# A nanobody interface on ribosomal protein uL29

The target is bacterial uL29, a protein of the large ribosomal subunit. The site is largely helical and mixes aromatic and charged side chains.

Target sequence: MKAKELREKSIEELRNSQTELKEQLFKLRFQKATGQIQNPAKIRMVRRDIARLETILAERLKEAE

Starting nanobody: QVQLVESGGGLVQAGGSLRLSCAASGSISGMFWMGWYRQAPGKQRELVAAILNEGNANYGDFVKGRFTISRGNAKNTVYLQMNSLSVEDTAVYYCAAEEMLGFGRLKEYWGQGTQVTVSS

The predicted pose of the binder on its target:
Amino acid sequence: MKAKELREKSIEELRNSQTELKEQLFKLRFQKATGQIQNPAKIRMVRRDIARLETILAERLKEAE
Amino acid sequence: QVQLVESGGGLVQAGGSLRLSCAASGSISGMFWMGWYRQAPGKQRELVAAILNEGNANYGDFVKGRFTISRGNAKNTVYLQMNSLSVEDTAVYYCAAEEMLGFGRLKEYWGQGTQVTVSS
Repeated sequence: MKAKELREKSIEELRNSQTELKEQLFKLRFQKATGQIQNPAKIRMVRRDIARLETILAERLKEAE
Repeated sequence: QVQLVESGGGLVQAGGSLRLSCAASGSISGMFWMGWYRQAPGKQRELVAAILNEGNANYGDFVKGRFTISRGNAKNTVYLQMNSLSVEDTAVYYCAAEEMLGFGRLKEYWGQGTQVTVSS
């Protein structure tokens, strides 16, 4: 997910996206643990997306004060 | 530091039931999921069940509806209800958890394990 796309989202949209990414990471971690994962690199990609989103969310929450 | 403490293991006859409990000794503020792995002698560790902090659960294929994972009131406790047990379920069951430290960083926690033995 691109930083540009994330910066266009509202705080509520960012929180929803965060929840979706965490659920995706959980499923991927479960698939890896059971040997069912098809693309192991996806875990690192989702973790990176979470990091980027959380940085932007923190900036937005700071601005809203 | 936070430790995971398992209880409820033991000896049970085939077809029987057991309920495992796992409690964190302290608070894990960034709790992502809690769950259970098992390891039988000479076999690889395998995921039994896991539950997200927000409530969704996943199960290993071998569970086939026989086990149910749930959370306790304090959300630092997880239970595994195991029904219709067979000899193939004999293993050490480990509680596990993952904390999300923020910005994609993760920390794993493991319990010491509790023995489940199913006799036929």

Structures and outcomes alike are computed, with no laboratory measurement behind them. Numbering is sequential along each chain and follows no antibody convention. Each candidate is made from, and compared with, the best design so far, called the reference.

## The Phe26 face of the target and its neighboring arginines

Swap in F32L and the nanobody is predicted to bind much like the reference. In CDR1, binder Phe32 lies against target Lys22, Leu25 and Phe26. Leucine keeps the first two contacts, while binder Tyr37 leaves target Ala33. A smaller hydrophobic side chain appears adequate, but is not adopted.

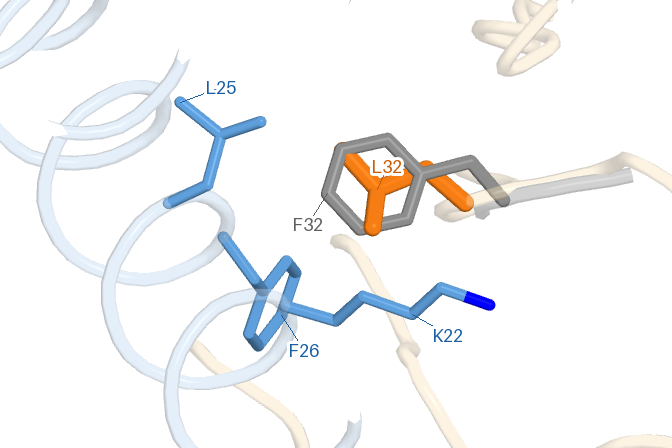
F32L beside target Lys22, Leu25 and Phe26, with the old side chain gray, the new one orange and target residues blue. Here and below, any dashes link polar atoms that lie close in one sampled model; the description keeps to bonds found in a majority of the models.

Adding N58Y and Y59K should make binding no different. In CDR2, Asn58 meets target Phe26 and Phe30. Tyrosine keeps Phe26 and trades Phe30 for target Lys27 and a hydrogen bond to target Glu23, perhaps an even exchange. Binder position 59 only grazes Phe30 either way. Neither substitution is kept.

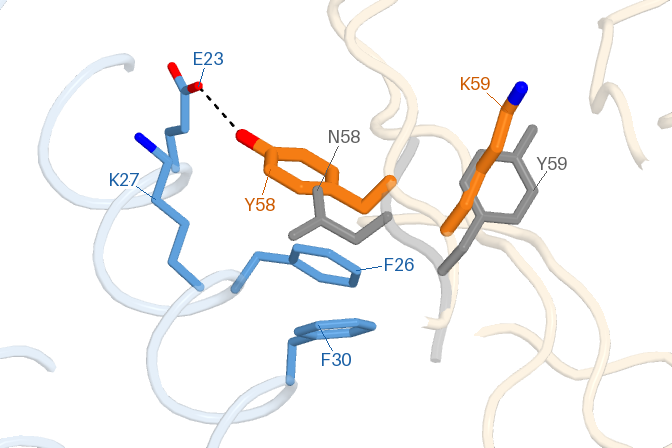
N58Y and Y59K with target Glu23, Phe26, Lys27 and Phe30.

The N58F and E98S pair seems to hurt predicted binding and is dropped. The candidate cannot be placed reliably, so its contacts are unknown. Serine cannot reproduce the salt bridge from CDR3 Glu98 to target Arg29, a plausible cause, although the new ring at binder position 58 may also contribute.

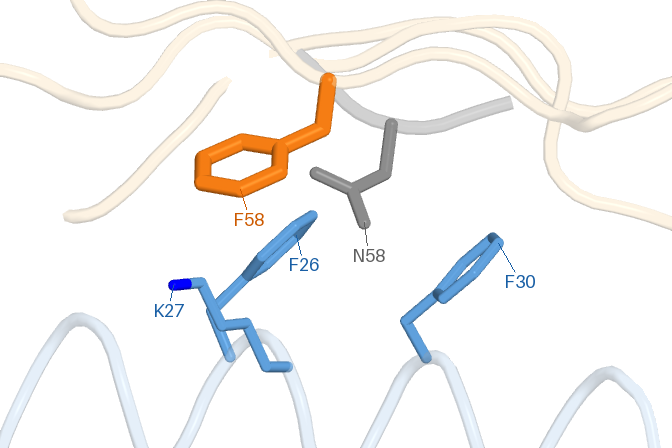
N58F with target Phe26, Lys27 and Phe30.

G104W and E108W in CDR3 give what is predicted to be a poorer binder, and the reference stands. Gly104 normally makes a backbone hydrogen bond to target Arg47, and Glu108 a salt bridge to target Arg29. The tryptophans remove that charge and may crowd the loop, but the candidate's position is too uncertain to tell.

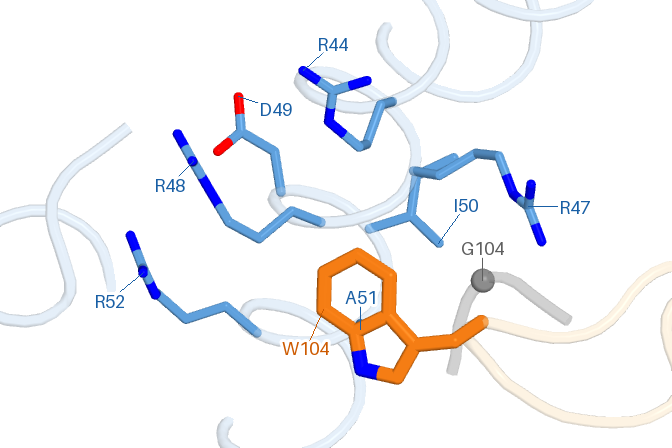
G104W laid onto the earlier design's pose, with target Arg44 and Arg47 through Arg52.

With F32S and A50R, the modelled association seems to deteriorate, and both are discarded. Binder Phe32 and CDR2 Ala50 each touch target Phe26 in the reference, whereas the candidate has no dependable placement. Serine removes hydrophobic surface and arginine adds bulk and charge, so either could disturb the packing around that ring.

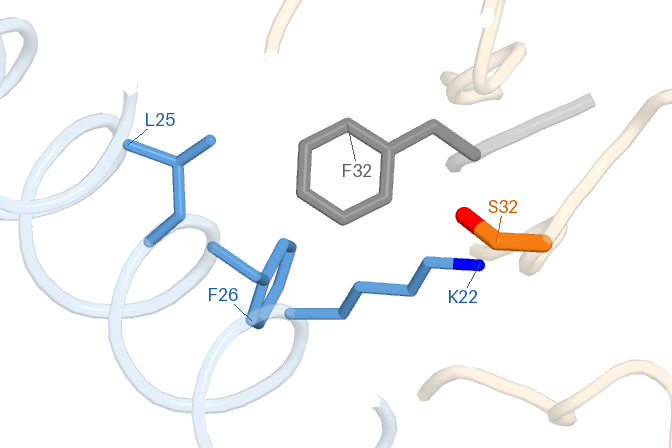
F32S with target Lys22, Leu25 and Phe26.

Set against the reference, the N58M candidate is predicted to bind better. Methionine retains asparagine's contacts with target Phe26 and Phe30 and adds target Lys27. Its flexible, nonpolar chain probably suits both rings and the lysine's hydrocarbon stem, where tyrosine gives up Phe30. This candidate becomes the reference.

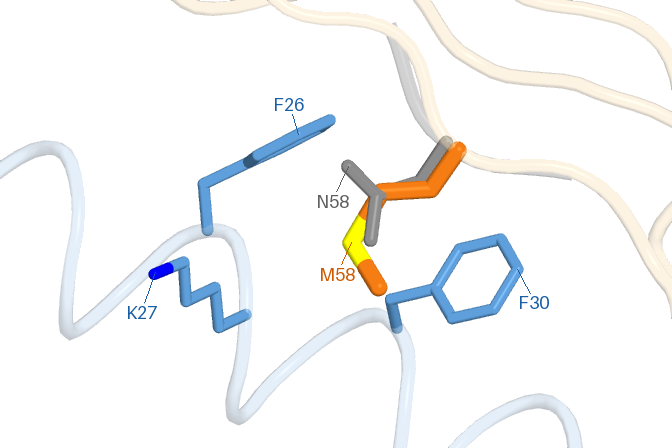
N58M with target Phe26, Lys27 and Phe30.

## The loops along the target helices

Swap in N56L and F103G and the result is a stronger predicted binder, so both carry forward. CDR2 Asn56 only brushes target Glu23 and Phe26, whereas leucine settles against Phe26 and Lys27. In CDR3, glycine gives up Phe103's packing against target Ala51, Glu54 and Thr55 but preserves the backbone hydrogen bond to that glutamate. Binder Ala50 also gains target Phe30. Broader hydrophobic coverage by CDR2 may explain the gain, though neither substitution is tested alone.

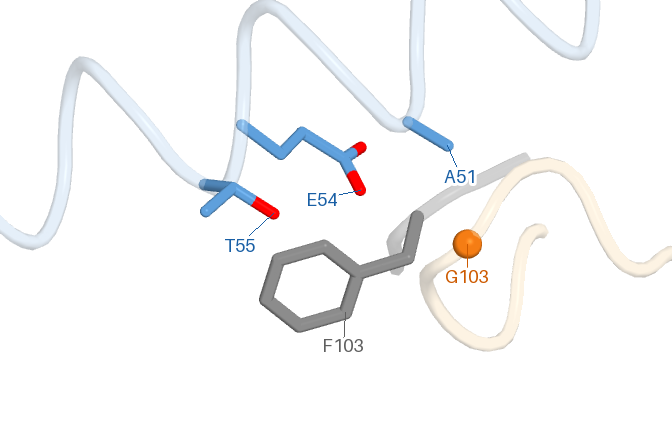
F103G with target Ala51, Glu54 and Thr55.

Adding M31I and W33S is expected to make binding tighter, and both are kept. CDR1 position 31 has no persistent target contact before or after, and Ser33 touches target Phe26 as tryptophan does. Binder Gly104 loses its hydrogen bond to target Arg47. These contacts do not explain the improvement.

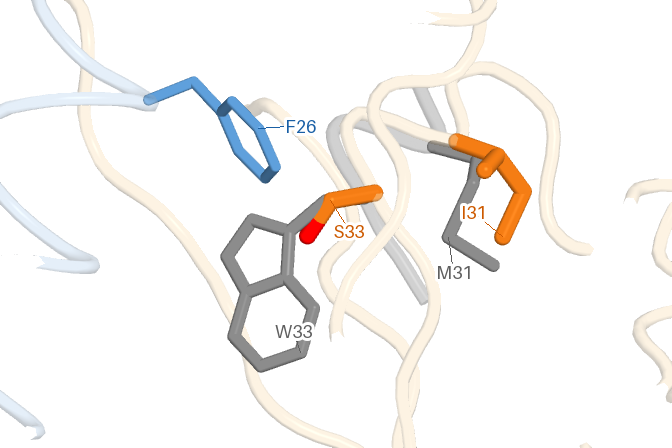
W33S and M31I with target Phe26.

The F32L and G104D pair seems to hurt predicted binding severely and is rejected. In the reference, Phe32 covers target Lys22, Leu25 and Phe26, while Gly104 skims target Leu25, Arg47, Ile50 and Glu54. No trustworthy arrangement emerges for the candidate. Because F32L alone is neutral in the starting design, suspicion falls on aspartate, which may lack room or be repelled by target Glu54.

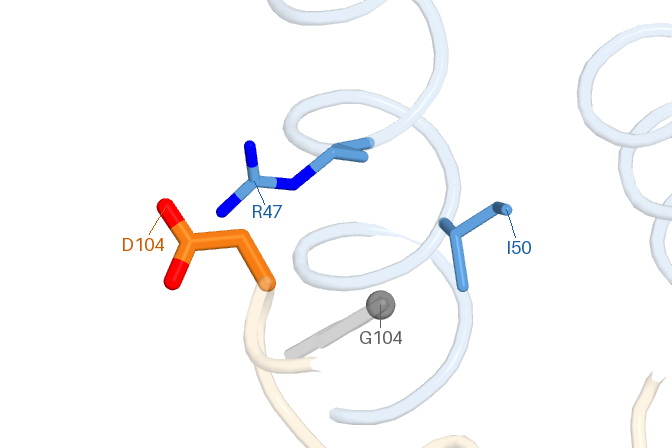
G104D laid onto the earlier design's pose, with target Arg47 and Ile50.

G30N, L52A, E54S and A57P together yield a better predicted binder, which becomes the reference. In CDR2, Ala52 keeps leucine's contact with target Phe26 but withdraws from target Glu23. Binder Glu54, which only grazes target Lys22, becomes a serine that hydrogen bonds to Glu23. Binder Asn30 comes into faint contact with Lys22, position 57 stays off the target, and Gly104 regains its bond to target Arg47. Less crowding and less negative charge near Glu23 are plausible causes, but the effects are not separated here.

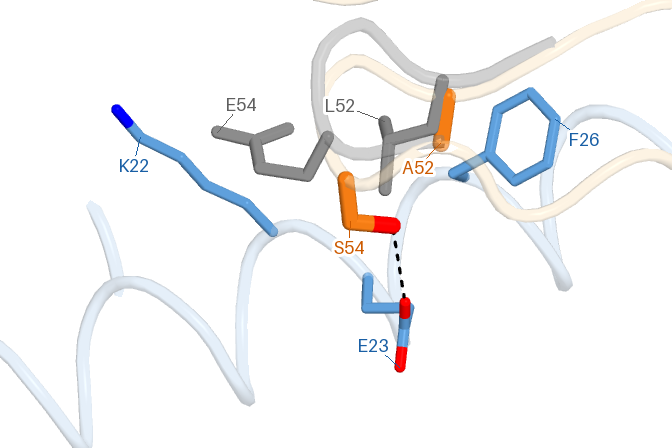
L52A and E54S with target Lys22, Glu23 and Phe26.

With I28T, A52L, M58G and K107E, the computed association seems to deteriorate sharply, and none is retained. Gly58 scarcely reaches target Phe26 and Phe30 and loses Lys27, while Leu52 returns to target Glu23. Binder Ser54 loses its hydrogen bond, Met100 leaves target Ile50, and framework Leu47 shifts from target Thr34 to Ala33. Binder positions 28 and 107 make no lasting contact, so the CDR2 substitutions are the likelier causes.

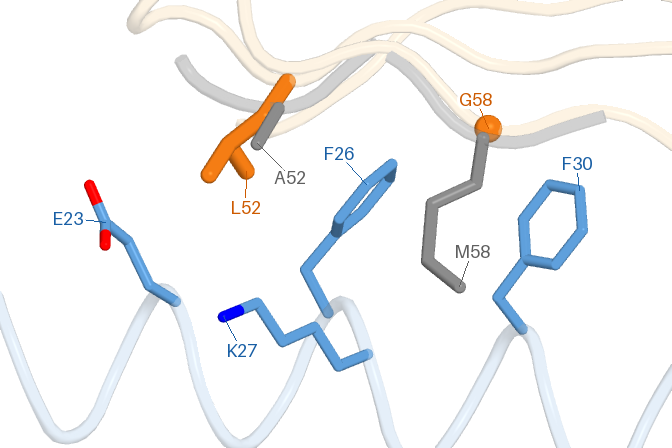
M58G and A52L with target Glu23, Phe26, Lys27 and Phe30.

Compared with the reference, the candidate carrying M58D, G102V, R105K and L106I is predicted to bind far worse and is set aside. Its contacts cannot be assigned with confidence. In the reference, CDR3 Gly102 and Arg105 lightly touch target Glu54 and Arg47, respectively, and Leu106 rests on target Arg29. Aspartate is probably a poor replacement for Met58 against the target's aromatic rings, though the CDR3 substitutions may share responsibility.

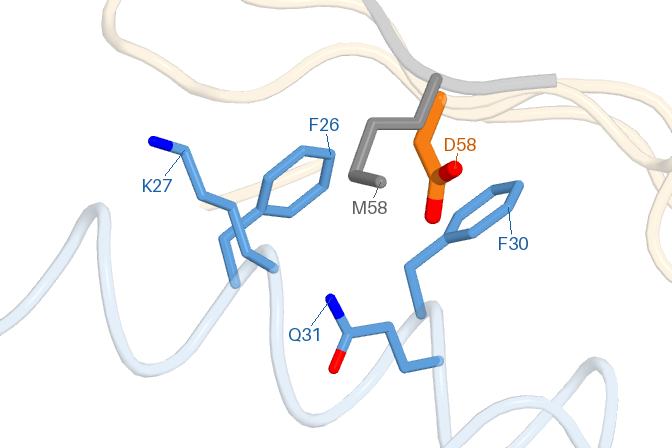
M58D laid onto the earlier design's pose, with target Phe26, Lys27, Phe30 and Gln31.

## Around target Lys22 and Glu23

Swap in I28T and M100F and the nanobody is expected to bind about as well as the reference, which stays. CDR3 Met100 contacts target Lys22 and Ile50, and phenylalanine keeps both while adding target Glu54. CDR1 position 28 still has no steady partner on the target.

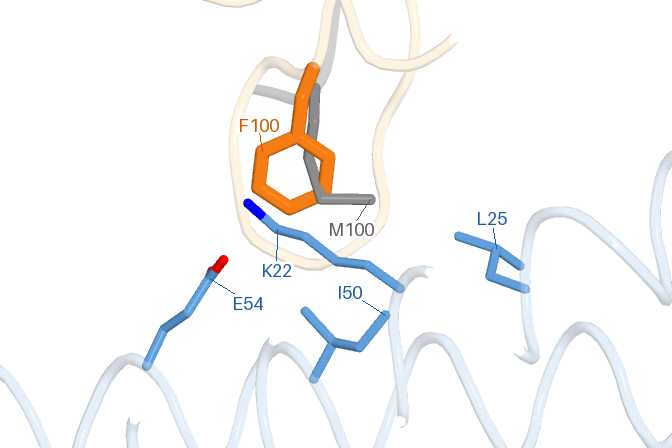
M100F with target Lys22, Leu25, Ile50 and Glu54.

Adding M100F alone should likewise leave predicted binding unchanged, and it is not adopted. The ring again adds target Glu54 to Lys22 and Ile50. Either large hydrophobic residue seems to serve, and the matching outcomes suggest that I28T has little effect.

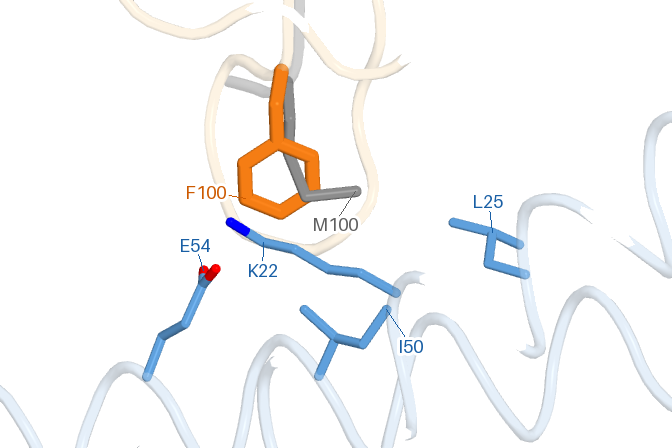
M100F alone with target Lys22, Leu25, Ile50 and Glu54.

The S33N and S54H pair seems to hurt modelled binding greatly and is dropped. Asn33 still touches target Phe26, but His54 loses serine's hydrogen bond to target Glu23 and merely brushes target Thr19. Binder Ala50 loses target Phe30, and Leu56 loses target Phe26 and Lys27. The bulkier histidine may displace CDR2, although a role for S33N cannot be excluded.

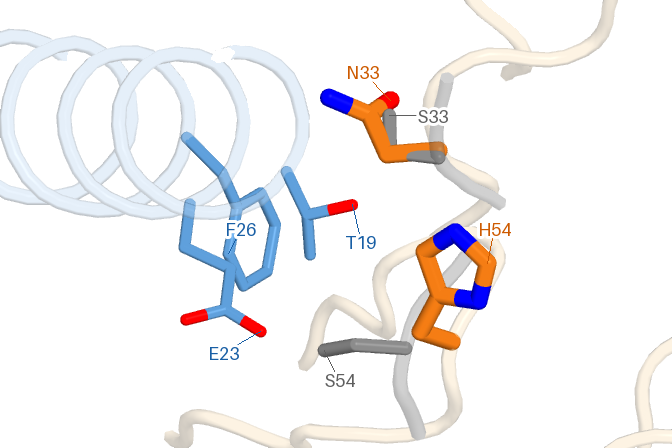
S54H and S33N with target Thr19, Glu23 and Phe26.

A52I gives a poorer predicted binder than the reference and is not kept. Alanine touches only target Phe26, whereas isoleucine also reaches target Lys22 and Glu23, and binder Met100 loses target Ile50. The branched side chain may push its neighbors out of place, consistent with both comparisons in which the Ala52 design outperforms the Leu52 design.

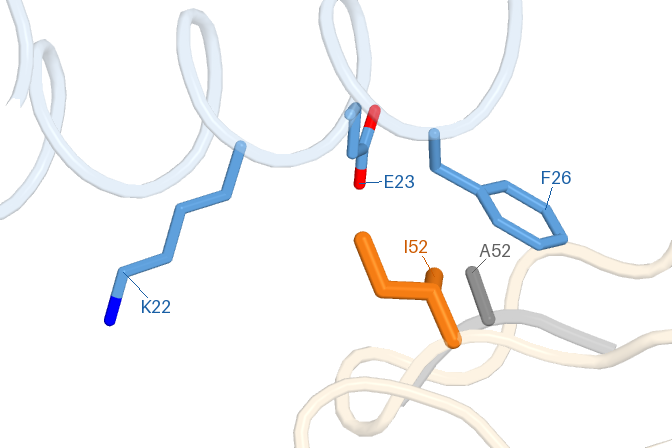
A52I with target Lys22, Glu23 and Phe26.

## The whole interface

The best design carries G30N, M31I, W33S, L52A, E54S, N56L, A57P, N58M and F103G. It is predicted to bind far better than the starting nanobody, with moderate confidence in the modelled interface.

Final sequence: QVQLVESGGGLVQAGGSLRLSCAASGSISNIFSMGWYRQAPGKQRELVAAIANSGLPMYGDFVKGRFTISRGNAKNTVYLQMNSLSVEDTAVYYCAAEEMLGGGRLKEYWGQGTQVTVSS

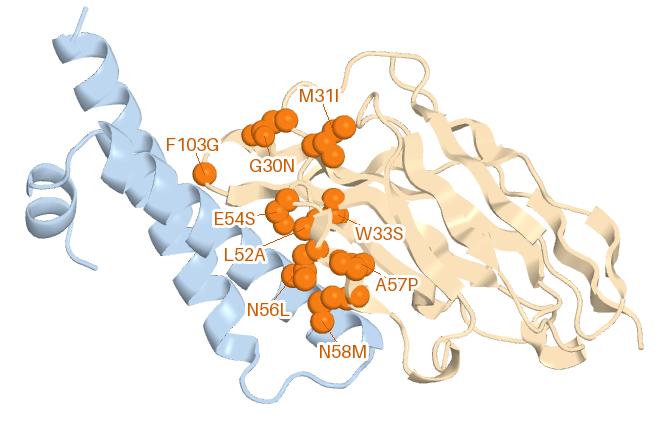
The final complex, with the target pale blue, the binder pale orange and side chains that differ from the start as orange spheres.

The predictions favor a hydrophobic cover over target Phe26, Lys27 and Phe30, supplied largely by binder Phe32, Leu47, Ala50, Leu56 and Met58. Single substitutions support methionine over asparagine at position 58 and alanine over isoleucine at 52. Support for Leu56, Ser33 and a Ser54 that hydrogen bonds to target Glu23 comes only from combined substitutions.

In CDR3, the favored arrangement pairs Glu98 with target Arg29, places methionine or phenylalanine at 100, and uses Gly103 and Gly104 for backbone hydrogen bonds to target Glu54 and Arg47. The predictions argue against bulk at binder position 52. Less directly, they disfavor glycine or aspartate at 58, histidine at 54, large or charged residues at 50 and 104, serine at 32, and loss of the acid at 98.